# Reading a nanobody interface on a RelE family toxin

The target is a RelE family toxin from a type II toxin-antitoxin system of Sphingobacteriaceae. The site includes a strand near its N-terminus, neighbouring helices and its C-terminal tail.

Target sequence: MNFEIEISEAFRKAAKSLAKKHPSFKKDLTEFLEILAEKPTSGTPLGGGLYKVRMSISSKGKGKSGGARVIICVIFKHGKILLADIYDKSDFDTVDEKRIIKNLRSEGFDI

Starting nanobody: EVQLVESGGGVVQPGGSLRLSCVASRIPLSSNNNAWYRQTPGNQRDWLATIYRIDIENYADSVKGRFTVSRDNAKNTVYLQMNSLRPEDTALYYCRDNKYDYWGQGTLVTVSS

Every structure and binding outcome here is computed, not measured. Numbering runs sequentially along each chain, rather than by an antibody scheme. Substitutions are always in the nanobody, and each mutant is compared with the parent, the best design so far.

## Contacts from CDR2 and CDR3

Ile56 in CDR2 rests against the target's helical Lys26, Leu29 and Thr30. Is I56M favourable or unfavourable for binding?

Result: Strongly unfavourable, by prediction. No reliable pose emerges. Methionine is also hydrophobic, so its longer, unbranched shape may be the problem.

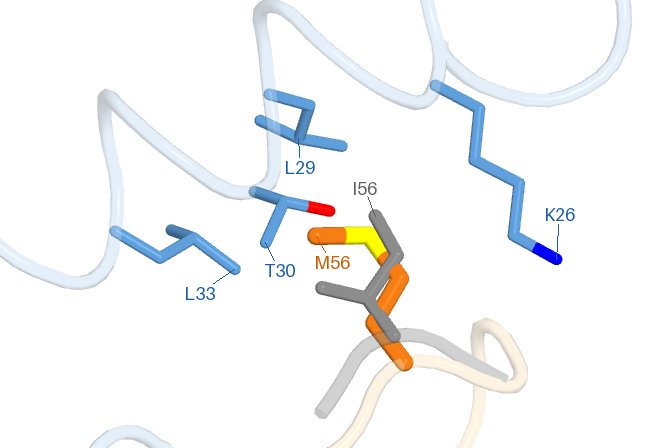
I56M near target Lys26, Leu29 and Thr30, with the old side chain gray, the new one orange and target residues blue. These views use one predicted model apiece and draw its polar contacts as dashes; only those that persist from model to model count as bonds in the text.

Lys99 in CDR3 has no lasting hold on the target. Would binding suffer with K99R?

Result: No, it is predicted to improve, and this mutant becomes the parent. Arg99 lies against target Glu6 and Phe109 and hydrogen-bonds to the Glu107 backbone. Its broad guanidinium group probably bridges strand and tail better than lysine's amine.

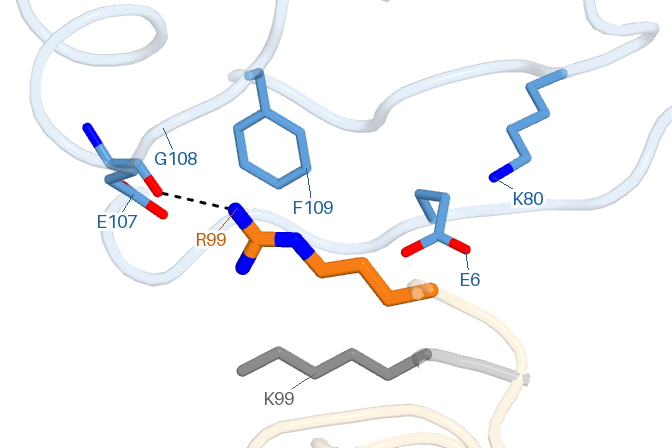
K99R near target Glu6, Glu107 and Phe109.

## CDR2 against strand and helices

Arg53 touches target Ile7, hydrogen-bonds to its backbone and forms a salt bridge with Glu9, close to the like-charged Arg12. Ile56 covers its helical patch. Does R53K/I56D send binding up, down or flat?

Result: Far down in the prediction, with no dependable pose. Aspartate plausibly suits the patch poorly, but neither substitution is isolated.

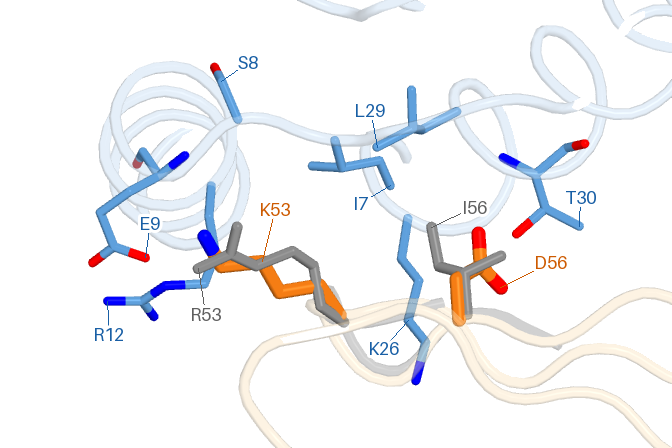
R53K/I56D near target Ile7, Glu9, Lys26 and Leu29.

Is I56Y, which puts an aromatic ring where isoleucine meets target Leu29, favourable?

Result: It is predicted to be very unfavourable. The complex cannot be placed with confidence, perhaps because the ring is too bulky.

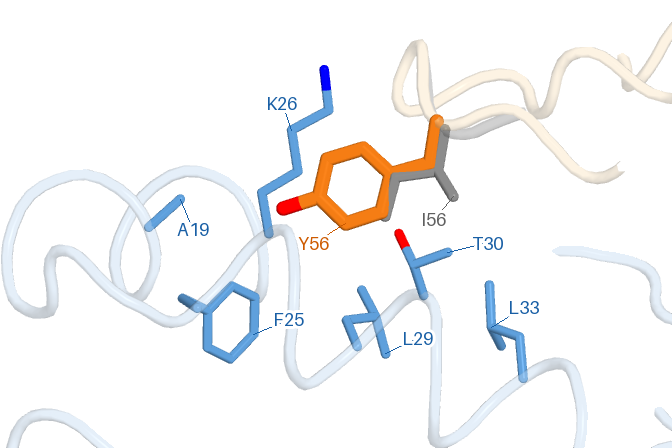
I56Y near target Lys26, Leu29 and Thr30.

Tyr52 lies across target Ile5, Ile7 and Leu33. Would Y52K hurt binding?

Result: Yes, severely in the model, which finds no convincing pose. Trading a ring for a charge against three hydrophobic side chains is the likely cost.

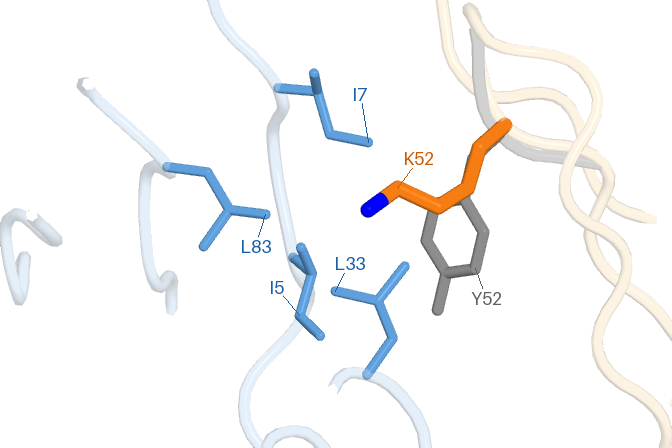
Y52K near target Ile5, Ile7 and Leu33.

R53F replaces the arginine that holds target Ile7 and Glu9. Up, down or flat?

Result: Predicted binding goes down. Phe53 touches target Ile7, Arg12 and Lys16, and the pose shifts. The nanobody's Tyr37 and Trp47 reach target Glu4 and Tyr52 bonds to the strand, but Asn33 loses its backbone bond and Ile54 some packing. The new contacts apparently cannot replace arginine's polar anchoring.

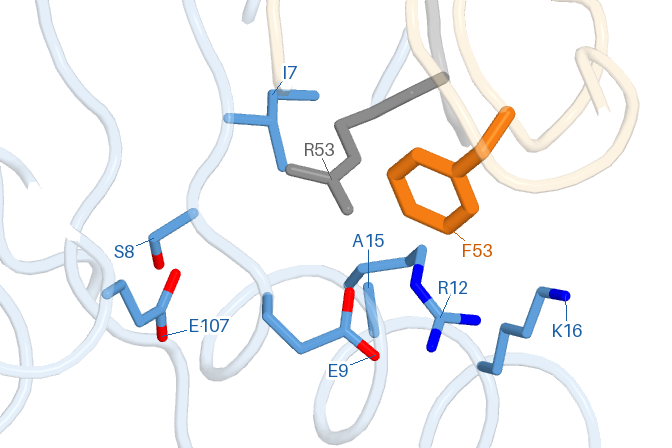
R53F near target Ile7, Glu9, Arg12 and Lys16.

## Along the target's strand

Asn98 in CDR3 touches and hydrogen-bonds to target Glu4. Is N98Q favourable or unfavourable?

Result: Favourable, as modelled, and it joins K99R in the parent. Gln98 contacts target Glu4 and Glu6, hydrogen-bonding to Glu6 and the Ile5 backbone. The extra methylene seems to give the amide useful reach.

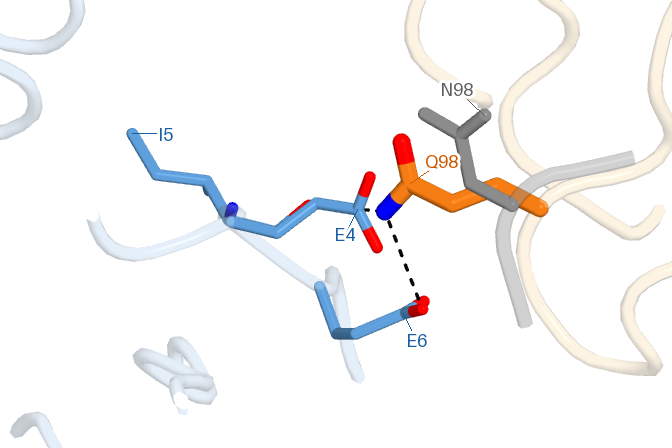
N98Q near target Glu4, Ile5 and Glu6.

Asn33 in CDR1 hydrogen-bonds to the backbone of target Ile5. Would binding suffer with N33A?

Result: Yes, it is expected to weaken. Ala33 only grazes target Ile5 and Glu6. Arg53 gains contact with target Arg12 and a salt bridge to Glu107, but in this parent they apparently do not repay the lost bond.

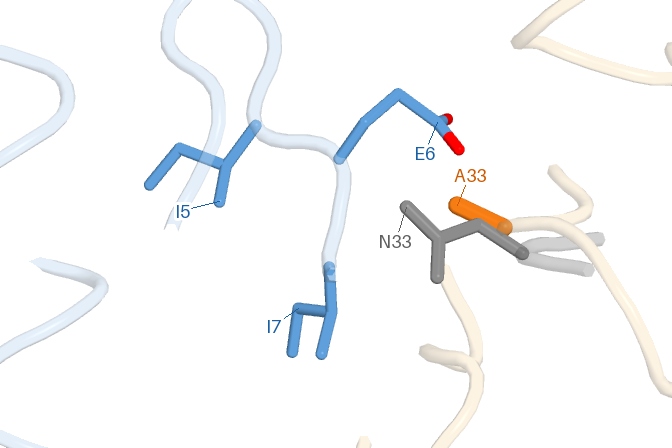
N33A near target Ile5, Glu6 and Ile7.

## The helical patch and its surroundings

Ile56 sits beside the positively charged target Lys26. Does I56E move binding up, down or not at all?

Result: Sharply down, by prediction. In a different pose, Glu56 pairs with target Lys27 and presses against the like-charged Glu31. The original patch seems to need nonpolar packing more than a countercharge.

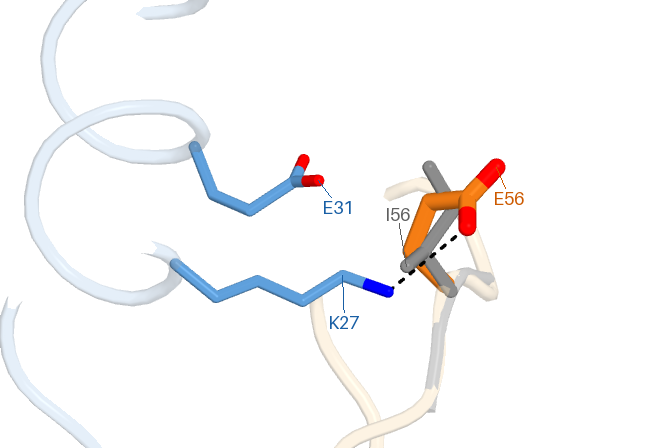
I56E near target Lys27 and Glu31.

N33A/I56L changes both the residue bonded to target Ile5 and the one covering Lys26, Leu29 and Thr30. Is the pair favourable?

Result: It is computed to be strongly unfavourable. Ala33 again scarcely reaches the strand, and Leu56 misses target Thr30, although Arg53 gains contacts. The drop exceeds that of N33A alone, so the losses may compound.

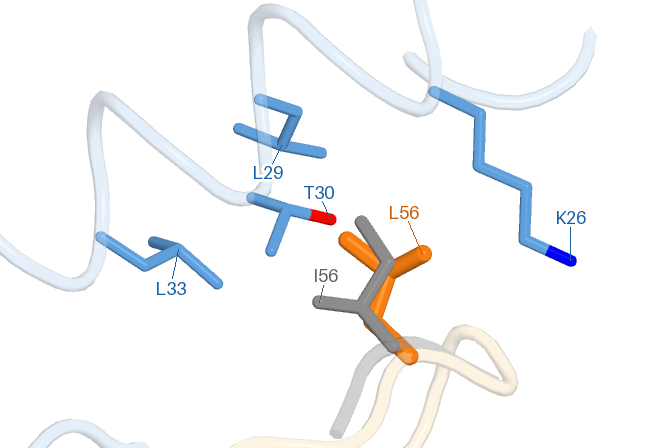
I56L, from the double mutant, near target Lys26, Leu29 and Thr30.

Would I56V, which shortens the isoleucine on that same patch, weaken binding?

Result: No, predicted binding holds about steady, and the parent stays. Val56 keeps only target Lys26. A compact, branched hydrophobic residue appears sufficient even with less contact.

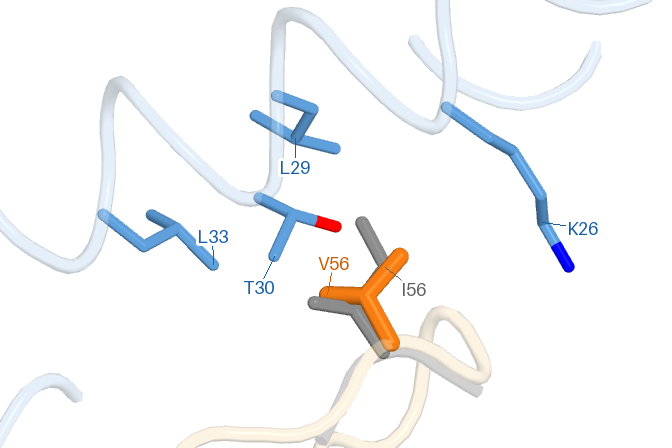
I56V near target Lys26, Leu29 and Thr30.

Arg53 pairs with target Glu9 but sits near Arg12. Does reversing its charge with R53E send binding up, down or flat?

Result: Down, in the model. Glu53 forms a salt bridge with target Lys16, and the pose shifts much as with R53F: Tyr37 and Trp47 reach target Glu4, while Asn33 and Ile54 lose contacts. Holding target Ile7 and Glu9 seems to outweigh escaping repulsion.

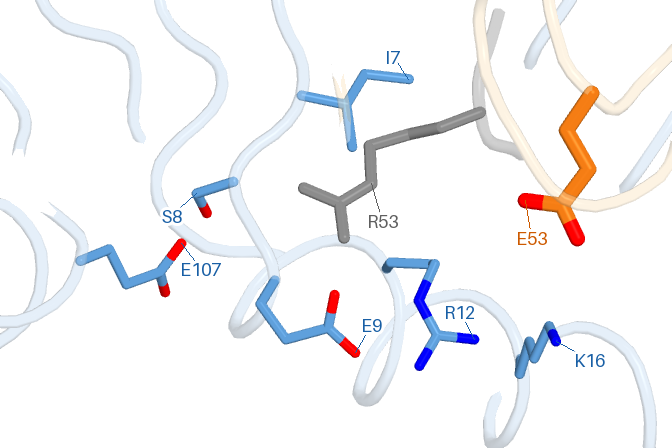
R53E near target Glu9, Arg12 and Lys16.

Is I56L alone, against target Lys26, Leu29 and Thr30, favourable or unfavourable?

Result: Neither; the prediction is roughly neutral, and the parent keeps Ile56. Leu56 retains target Lys26 and Leu29. Leucine thus seems tolerable by itself, though costly alongside N33A.

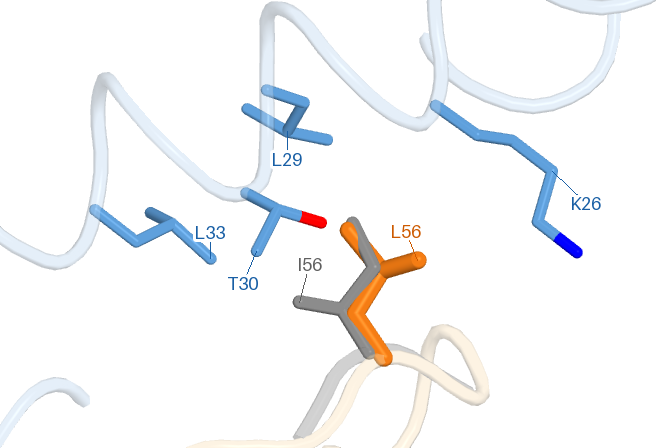
I56L near target Lys26, Leu29 and Thr30.

## The tail and the CDR2 loop

Arg99 touches target Phe109 and bonds to the Glu107 backbone. Would reverting it with R99K hurt binding?

Result: Yes, predicted binding suffers. Lys99 makes no steady contact, and Gln98 loses its bond to target Glu6. Positive charge alone appears insufficient here.

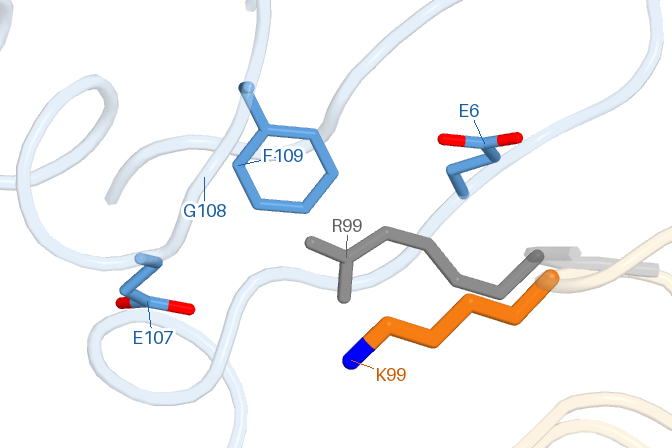
R99K near target Glu6, Glu107 and Phe109.

Ile54 nestles among target Ile7, Arg12 and Leu29, next to Arg53 with its hold on Ile7 and Glu9. Is R53K/I54L up, down or flat?

Result: Binding is predicted to go down. Lys53 preserves the backbone bond and salt bridge, while Leu54 leaves target Ile7 and Leu29 for Phe11 and Ala15, keeping Arg12. That repacking may be responsible, but the substitutions are not separated.

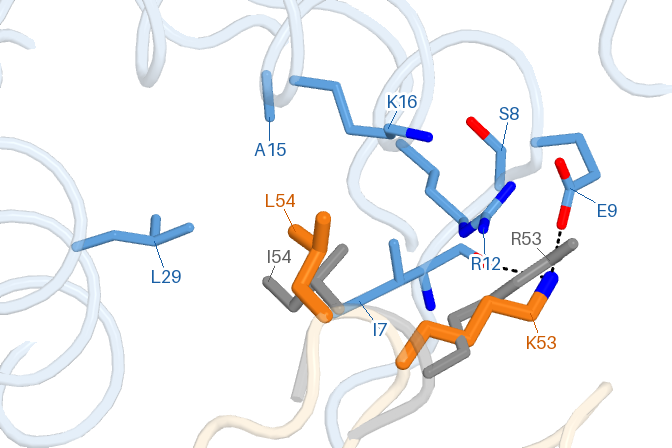
R53K/I54L near target Ile7, Glu9, Arg12 and Leu29.

I54L/I56L replaces both isoleucines that touch target Leu29. Is it favourable?

Result: It is unfavourable in the model. Leu54 contacts target Ile7, Phe11, Arg12 and Ala15 but misses Leu29, while Leu56 keeps Lys26 and Leu29. Since I56L alone is neutral, suspicion falls on I54L or the pairing.

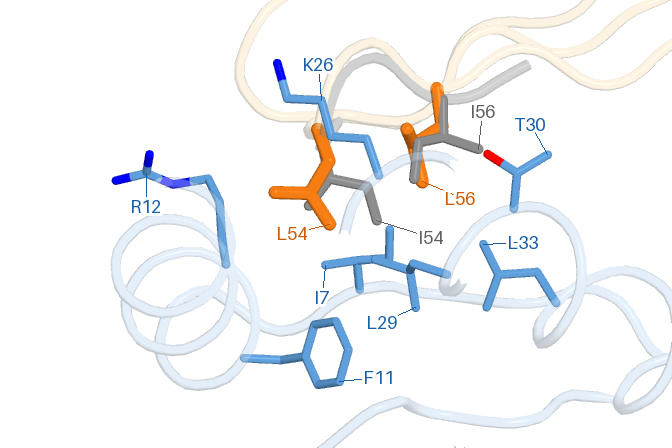
I54L/I56L near target Ile7, Phe11, Arg12 and Leu29.

## Loops around the strand

Asn32 has no stable target contact, while Asn33 bonds to the target's Ile5 backbone. Would binding suffer with N32S/N33A?

Result: No, it is predicted to improve, making this the parent. Ser32 only brushes target Glu6, but the Ala33 backbone now bonds to it. Gln98 gives up its bond to target Glu6 and gains one from its own backbone to Lys80, while Tyr37 and Arg96 add contacts with Glu4. Because N33A alone does worse, serine probably lets the loop settle differently; N32S alone is untested.

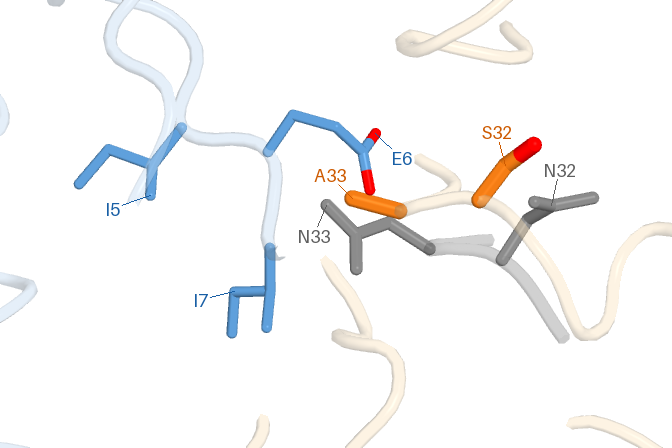
N32S/N33A near target Ile5, Glu6 and Ile7.

The backbone of Asp55 in CDR2 bonds to target Lys26, and Arg99 holds Glu6, Glu107 and Phe109. Does D55Q/R99V take binding up, down or flat?

Result: Far down, by prediction. The nanobody adopts another pose, with Gln55 lacking a steady partner and Val99 against target Lys26 and Thr30. Losing arginine is a plausible cause, given R99K, but D55Q may contribute.

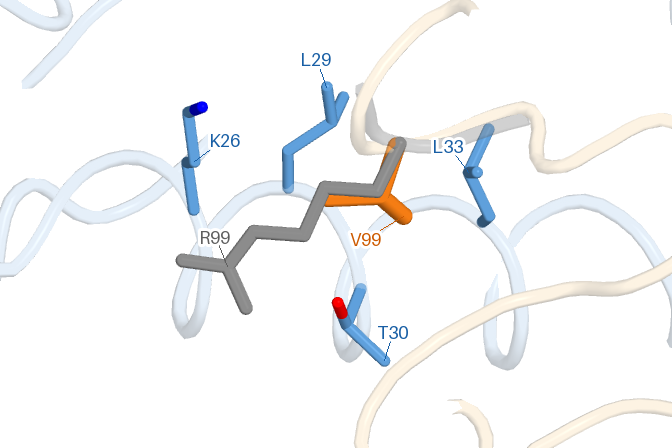
R99V, from the double mutant, near target Lys26, Leu29 and Thr30.

## What this target wants

The best design carries N32S/N33A/N98Q/K99R. It has a confidently modelled interface and is predicted to bind far better than the start.

Final nanobody: EVQLVESGGGVVQPGGSLRLSCVASRIPLSSSANAWYRQTPGNQRDWLATIYRIDIENYADSVKGRFTVSRDNAKNTVYLQMNSLRPEDTALYYCRDQRYDYWGQGTLVTVSS

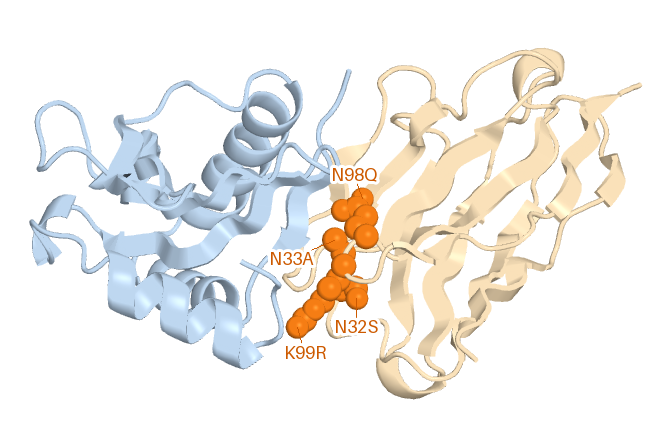
The final complex, target pale blue and nanobody pale orange, with side chains that differ from the start as orange spheres.

In CDR2, the predictions favor Tyr52 over the target's Ile5, Ile7 and Leu33, and Ile54 against its Ile7, Arg12 and Leu29. Position 53 suits a long, positive side chain that reaches the target's Ile7 backbone and Glu9, with arginine the best supported. Position 56 needs a compact, branched hydrophobic residue: isoleucine, or valine or leucine as single substitutions.

Along the strand, they favor Gln98 bonding to the target's Ile5 backbone and Arg99 linking its Glu6 to the tail. Ser32 and Ala33 are favored as a pair, and in the final model Tyr37 and Arg96 hold target Glu4.

They argue against methionine, tyrosine or acidic residues at 56, lysine at 52 or 99, phenylalanine or glutamate at 53, and Ala33 without Ser32. Leucine at 54 also looks risky, though it appears only in double mutants.